Biochemist: The target is the catalytic subunit of molybdopterin synthase from Dimargaris: MTLSPLPPQSRNDVLLTADTLDFARVINQTRDPAAGAVGSFLGTTRDVFNGQPVEKLEYEAYVPMATKQLHAIIAEARQQWPLHHVSIAHRLGDCPVGEISVVIAVSSAHRQAALHAVEFLIQRLKETVPIWKKEVLGNGTGAWKENLEALAHRHHTPSSC

The starting design is an 88-residue minibinder: MSKNKKSSRSALFPGKIDGKPYLIRFLLEKINGKYTVIKAQQWFDNGSKIDLGNAKVLKTSEDEKYIYFIFEITLKGKTYEVPVKDKR

In silico complex, binder last:
């Protein structure tokens, strides 16, 4: 490739963990002297679902494919924008109300590439990565919900019924 | 009452069928001790996915640590029995 010198050590960082996410660390590890912008997204647990109080989210993943797919969507983003570093962390297991379930951070020379890539990544994550959530209600009941249910990648059995 | 005494869980099959790899997620509802498949979805390596119609539980058993399912699924017009072992 004959384009301008890119950062010599562009990094992709992917983390799936049961631990509380250190969002400041995830964001700050994308900083680079050659990057003039860092864009980020934080996904949090809301306190209401369908008019009912939510106590927590519970996340499950098929980790081998989720890891592979997180790297794949980062590669898709890099094909569209010139990016320095990309970092994605997603929490597994219990994620109480108000806590952070996902952090996406992208650094780039200029803000537009970073912000566009962040938007692309959260959308692709929800569409293609095998991470599932269960909203646990205040009475301890809950159901697994597919956060990707209404996305354009459903082909075999249309949901319009 | 048709709504009481129900709970949900998932079961995941990451295995091979006819030598090809599959990832299939079953979403189950347990009503009065009986599991019913309410959604089954095949996930592909490119991140796409399809809903599998006609998936059902053929057999359930359990021991102290695990619950065992035999599911029936249809892939491209052919029926398969798919065993899944999951933590209780």
């Amino acid at each position: 490739m004959t384009l301008s010198p890119l950062p010599p050590q562009s990094r992709n960082d992917v983390l799936l963990t049961a631990d509380t996410l250190d969002f400041a660390r995830v964001i700050n590890q994308t900083r680079d002297p050659a990057a003039g912008a860092v864009g980020s997204f934080l996904g949090t647990t809301r306190d209401v679902f369908n008019g009912q109080p939510v106590e927590k989210l519970e996340y499950e993943a098929y980790v081998p494919m989720a890891t592979k797919q997180l790297h794949a969507i980062i590669a898709e983003a890099r094909q569209q924008w010139p990016l320095h570093h990309v970092s994605i962390a997603h929490r597994l297991g219990d994620c109480p109300v108000g806590e952070i379930s996902v952090v996406i951070a992208v650094s780039s020379a200029h803000r537009q590439a970073a912000l566009h890539a962040v938007e692309f990544l959260i959308q692709r994550l929800k569409e293609t990565v095998p991470i599932w959530k269960k909203e646990v209600l205040g009475n301890g009941t809950g159901a697994w919900k597919e956060n990707l249910e209404a996305l354009a990648h459903r082909h075999h059995t249309p949901s319009s019924c | 009452m048709s709504k009481n005494k129900k709970s949900s869980r998932s079961a995941l099959f990451p295995g091979k069928i006819d030598g090809k790899p599959y990832l299939i997620r079953f979403l189950l509802e347990k009503i009065n001790g009986k599991y019913t498949v309410i959604k089954a979805q095949q996930w592909f390596d490119n991140g796409s996915k399809i809903d599998l119609g006609n998936a059902k539980v053929l057999k359930t058993s359990e021991d102290e640590k695990y619950i065992y399912f035999i599911f029936e699924i249809t892939l491209k017009g052919k029926t398969y029995e798919v065993p899944v072992k999951d933590k209780r």

Where do they meet?

Structural biologist: The binder's strands cover a patch formed by the target's Y62, M65, T128, V129, P130 and W132, with W144 and the acidic E60, E127, E135 and E146 around it. The structures and binding effects here, however plausible, are all computed rather than measured.

Biochemist: Is K39→E with D45→H in the binder neutral for binding?

Structural biologist: No, it's predicted to be detrimental. K39, on the third strand, forms a salt bridge with the target's E146, though it also lies near the like-charged R154. Loop residue D45 only grazes the target's M65, K68 and Q69. The mutant has no reliable pose. Reversing the charge beside E146 may hurt, but the two changes can't be separated.

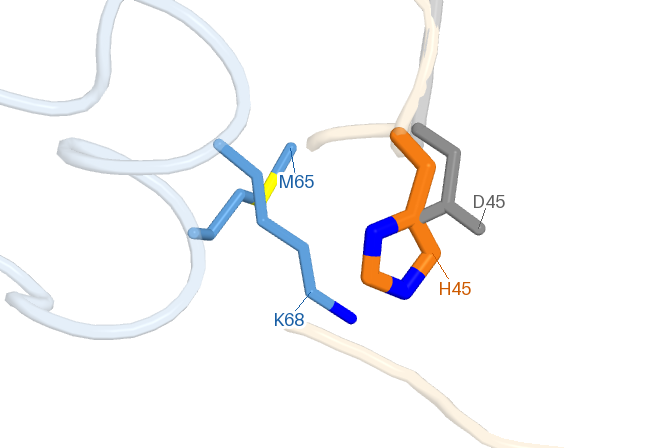
D45→H near the target's M65 and K68, with the old side chain gray, the new one orange and target residues blue. These views use one predicted model apiece and draw its polar contacts as dashes; the description keeps to bonds found in a majority of the models.

Biochemist: Is R25→K worth synthesizing if I want tighter binding?

Structural biologist: No, it's predicted to bind worse. R25, on the second strand, lies against the target's W132, and with lysine the model finds no convincing placement. The charge is preserved, so I infer that arginine's reach or flat guanidinium group matters beside that ring.

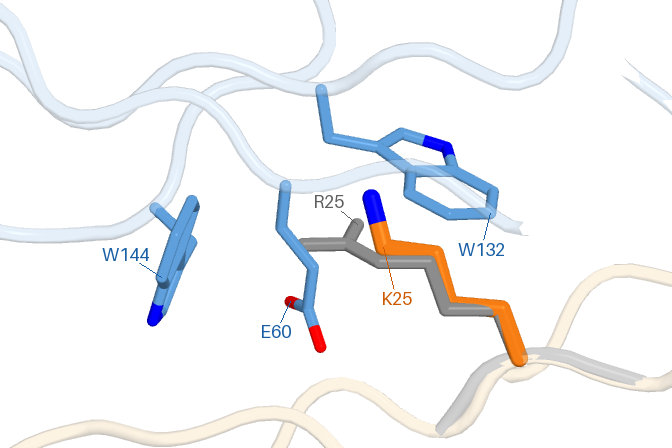
R25→K overlaid on the earlier pose, with the target's E60, W132 and W144.

Biochemist: Which direction does binding move with R25→Y plus N46→D?

Structural biologist: Downward, in the prediction, with no dependable pose. Tyrosine offers the target's W132 a flat surface but no positive charge, while aspartate adds an acid to a loop that brushes the target's Q69. Either could be responsible.

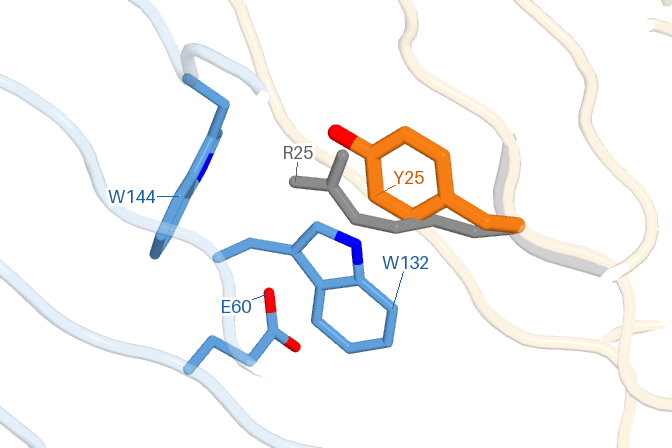
R25→Y overlaid on the earlier pose, with the target's E60, W132 and W144.

Biochemist: Describe the predicted consequence of W43→M.

Structural biologist: Decline. W43, on the third strand, nestles among the target's M65, T128, V129, P130 and W132. The mutant can't be placed with confidence. Methionine is hydrophobic too, but probably too slender and flexible to cover that patch as an indole does.

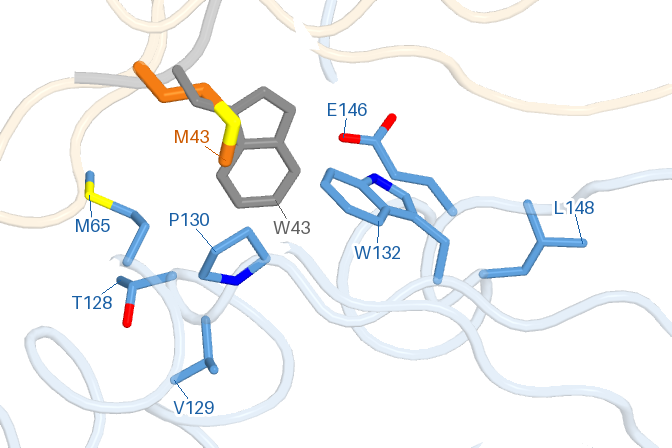
W43→M with the target's M65, T128, V129, P130 and W132.

Biochemist: Can you tell me how binding shifts, if at all, with K39→Y and W43→L?

Structural biologist: It's expected to shift downward, and the pose is uncertain. Tyrosine can't make the salt bridge to the target's E146, and leucine is much smaller than tryptophan. That fits a need for bulk at 43, though this pair doesn't isolate it.

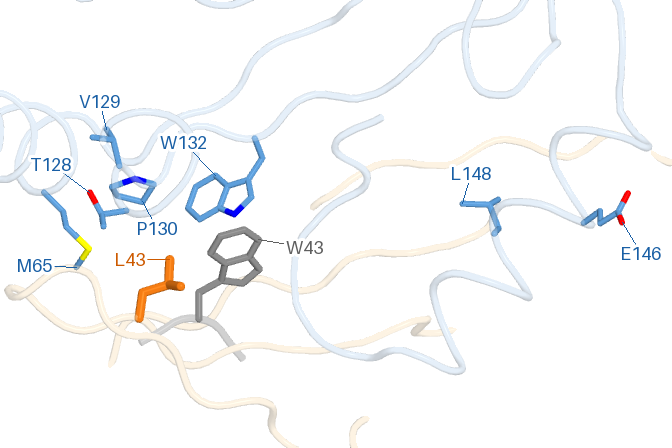
W43→L with the target's M65, T128, V129, P130 and W132.

Biochemist: Could G19→D with R25→F give a tighter hold?

Structural biologist: No, the modelled hold is looser, with no trustworthy pose. G19 sits in a loop without steady target contact, and phenylalanine replaces the arginine against the target's W132. Across the mutants at 25, neither charge nor flatness alone seems enough, although both aromatics come with a second change.

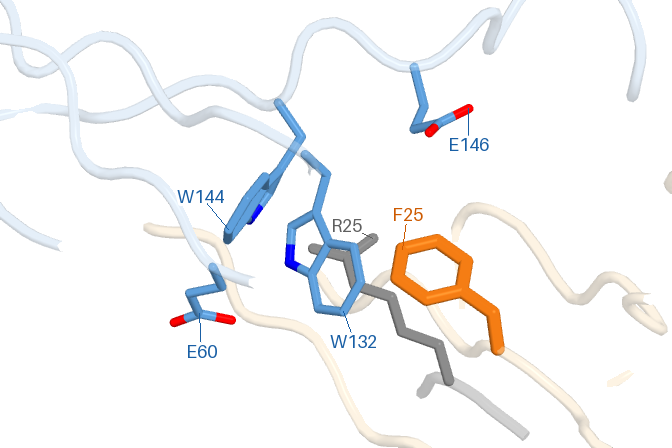
R25→F with the target's E60, W132, W144 and E146.

Biochemist: Is G53→K with D86→E neutral?

Structural biologist: No, it's predicted to be beneficial, and this mutant becomes the baseline. Position 53 is in a loop and 86 on the sixth strand, and neither touches the target steadily before or after. The pose shifts, but the contacts don't explain the gain.

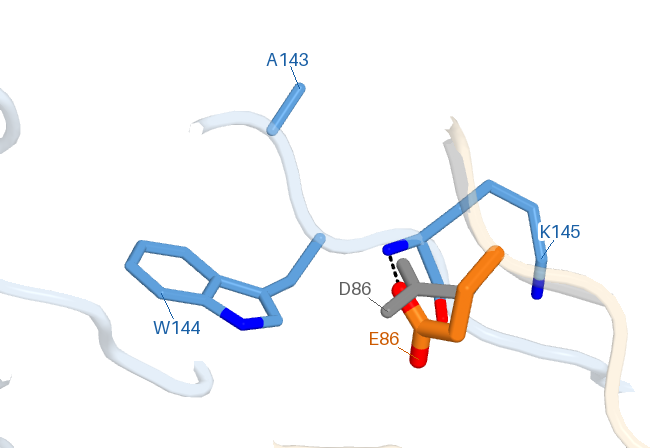
D86→E near the target's A143, W144 and K145, with the old binder overlaid on the new pose.

Biochemist: Is D45→R with K85→L worth making?

Structural biologist: No, it's expected to bind far worse, and no clear pose emerges. D45 lies at the fringe of the target's M65, K68 and Q69, so arginine might be repelled by K68. K85, on the sixth strand, has no lasting target contact, but leucine there could affect the binder itself.

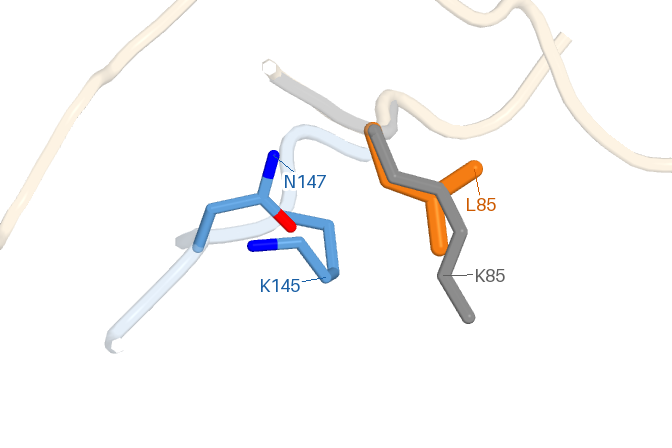
K85→L overlaid on the earlier pose, with the target's K145 and N147.

Biochemist: Which way does binding go with L12→Q and K16→Y?

Structural biologist: Sharply downward, as modelled, with no credible pose. Both are on the first strand, where L12 rests on the target's Y62 and W132 and K16 makes no steady contact. A polar amide plausibly suits those rings less than leucine does, though the tyrosine may contribute.

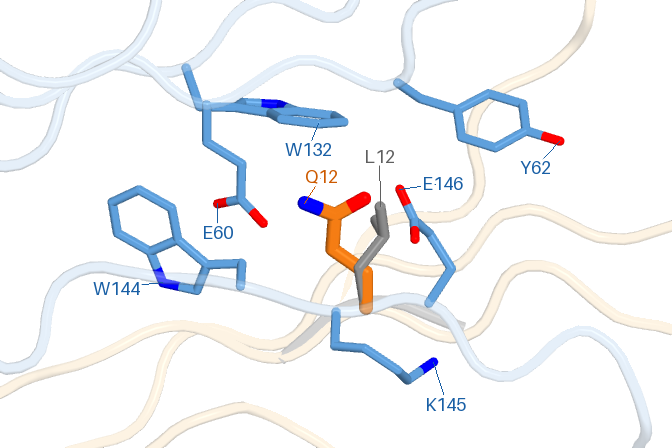
L12→Q overlaid on the earlier pose, with target residues including Y62 and W132.

Biochemist: A verdict on the predicted effect of K6→H with Y80→K?

Structural biologist: Improvement. It's a large one, and both changes join the baseline. Neither loop position 6 nor sixth-strand position 80 contacts the target steadily, before or after. The binder repositions, bringing its L23 against the target's W132 and its L27 against W144. That hydrophobic packing may explain the gain, but I can't assign it to either change.

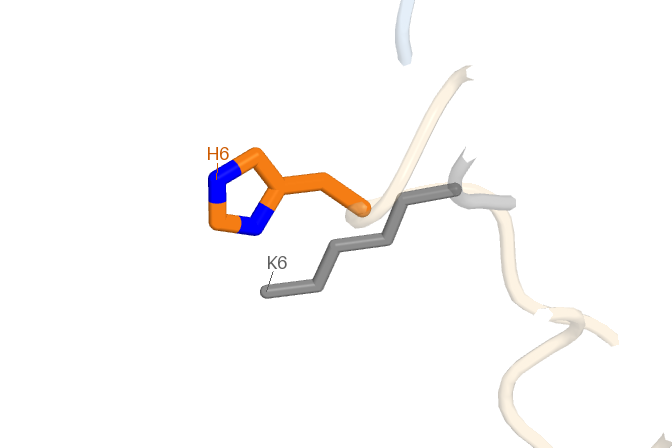
K6→H with the old binder overlaid on the new pose and no target residue close enough to show.

Biochemist: How does binding shift, if at all, with G47→E?

Structural biologist: It shifts upward in the prediction, so E47 is carried forward. In this loop, glycine skims the target's Q69, E127 and T128, and glutamate only skims E127 and T128. The benefit seems indirect, because the pose moves. The binder's R25 gains a salt bridge to the target's E135, L27 packs against E135, and L23 trades W132 for P130. Meanwhile, S10 loses its hydrogen bond to the target's E60 and L12 leaves Y62.

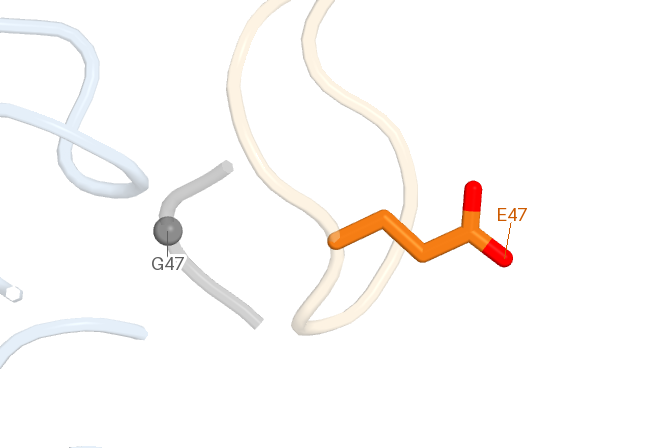
G47→E with the old binder overlaid on the new pose and no target residue close enough to show.

Biochemist: Could S8→N with L27→F tighten the hold?

Structural biologist: No, the predicted hold is far looser, and the placement is unreliable. S8, on the first strand, just brushes the target's E135 and W144, while L27, on the second, leans on E135. Both replacements are bulkier and might crowd that edge.

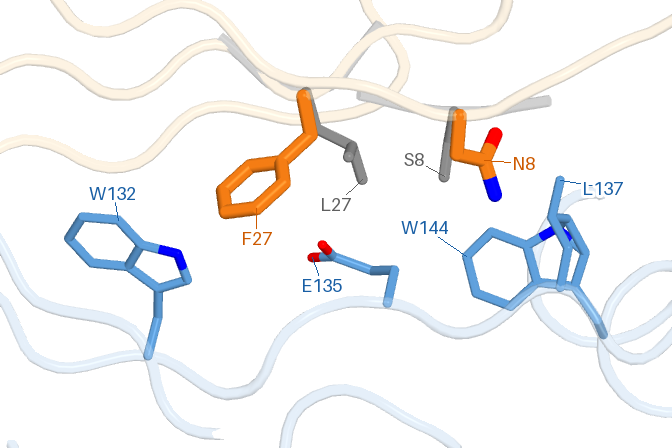
L27→F and S8→N overlaid on the earlier pose, with the target's W132, E135, L137 and W144.

Biochemist: Is L23→M with K53→N neutral?

Structural biologist: No, it's predicted to be strongly detrimental. L23, on the second strand, fits against the target's Y62, M65 and P130. Methionine keeps Y62 but swaps the others for W132, and position 53 still makes no steady contact. In the shifted pose, the binder's S8 hydrogen-bonds to the target's E135 backbone and P21 meets M65 and K68, evidently without compensating. Branched leucine may fit better, though K53→N could share the blame.

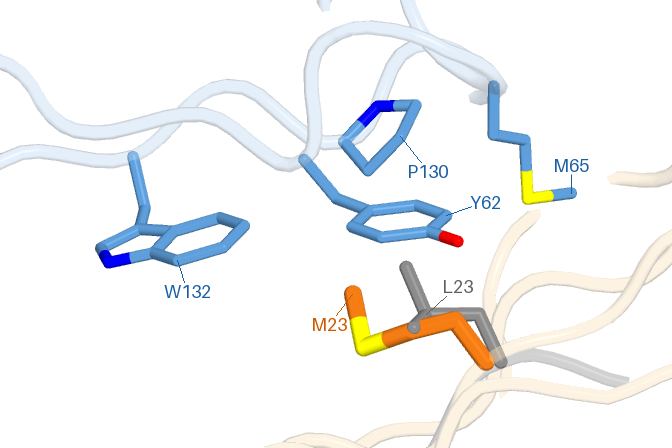
L23→M with the target's Y62, M65, P130 and W132.

Biochemist: Is E47→L worth synthesizing?

Structural biologist: No, it's expected to bind worse. Leucine grazes the target's E127 and T128 just as glutamate does, but the pose moves and the binder's L23 loses M65. Since glutamate outdoes both glycine and leucine, a polar side chain may help this loop position the binder.

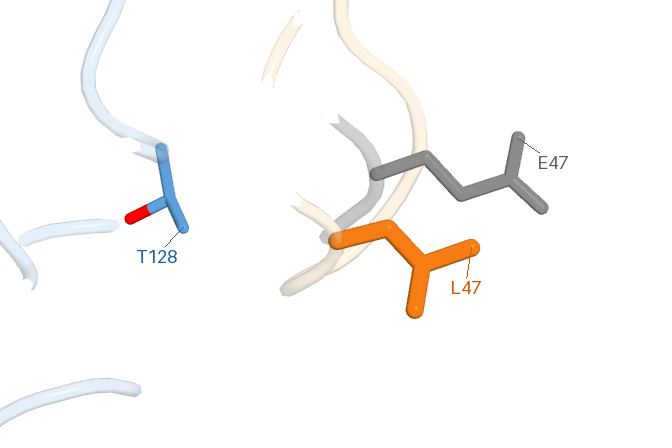
E47→L beside the target's T128.

Biochemist: Which direction does binding move with N46→E and E47→L together?

Structural biologist: Steeply downward, by prediction. N46 hydrogen-bonds to the target's Q69 and, through backbone, to R124. In the mutant, neither 46 nor 47 keeps a steady contact, and the backbone hydrogen bonds from the binder's D45 to Q69 and K49 to E127 disappear. New packing of S8 and E29 on the target's L137, and L12 on Y62, doesn't make up for it. The drop exceeds that for E47→L alone, suggesting that asparagine helps anchor the loop.

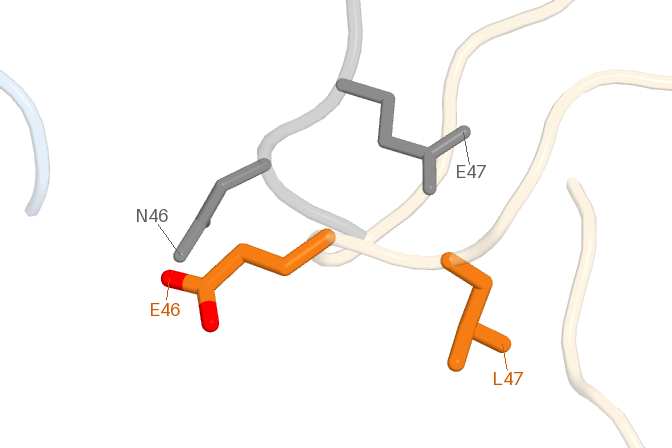
N46→E and E47→L with the old binder overlaid on the new pose and no target residue close enough to show.

Biochemist: Which design comes out best overall?

Structural biologist: The baseline carrying K6→H, G47→E, G53→K, Y80→K and D86→E. It has a confidently modelled interface and is predicted to bind far better than the start: MSKNKHSSRSALFPGKIDGKPYLIRFLLEKINGKYTVIKAQQWFDNESKIDLKNAKVLKTSEDEKYIYFIFEITLKGKTKEVPVKEKR

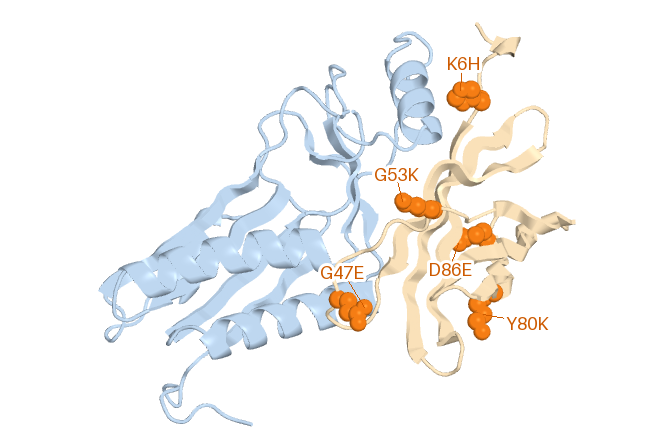
The final complex, with the target pale blue, the binder pale orange and side chains that differ from the start as orange spheres.

Biochemist: So what does this target want from a binder?

Structural biologist: The predictions favor a broad aromatic at 43, where tryptophan covers the target's M65, T128, V129, P130 and W132 and hydrogen-bonds to the V129 backbone. Around it they favor nonpolar packing, with the binder's L12 on W132, P14 on Y62, and L23 on Y62, M65 and P130. Arginine suits 25, both lying on W132 and pairing with the target's E135, which also takes a salt bridge from K39 and packing from L27.

At the rim, they favor a polar loop, with the binder's D45, N46 and K49 hydrogen-bonding to the target's Q69, R124 and E127, and glutamate at 47. The final pose also puts the binder's H6 against the target's K145.

The clearest things to avoid are a smaller side chain at 43, lysine at 25, leucine at 47 and, alongside that leucine, glutamate at 46. Paired changes also caution against polarity at 12, methionine at 23, extra bulk at 27 and losing the charge at 39. Every predicted gain comes from keeping the central side chains and changing peripheral ones, with a shift in how the binder sits.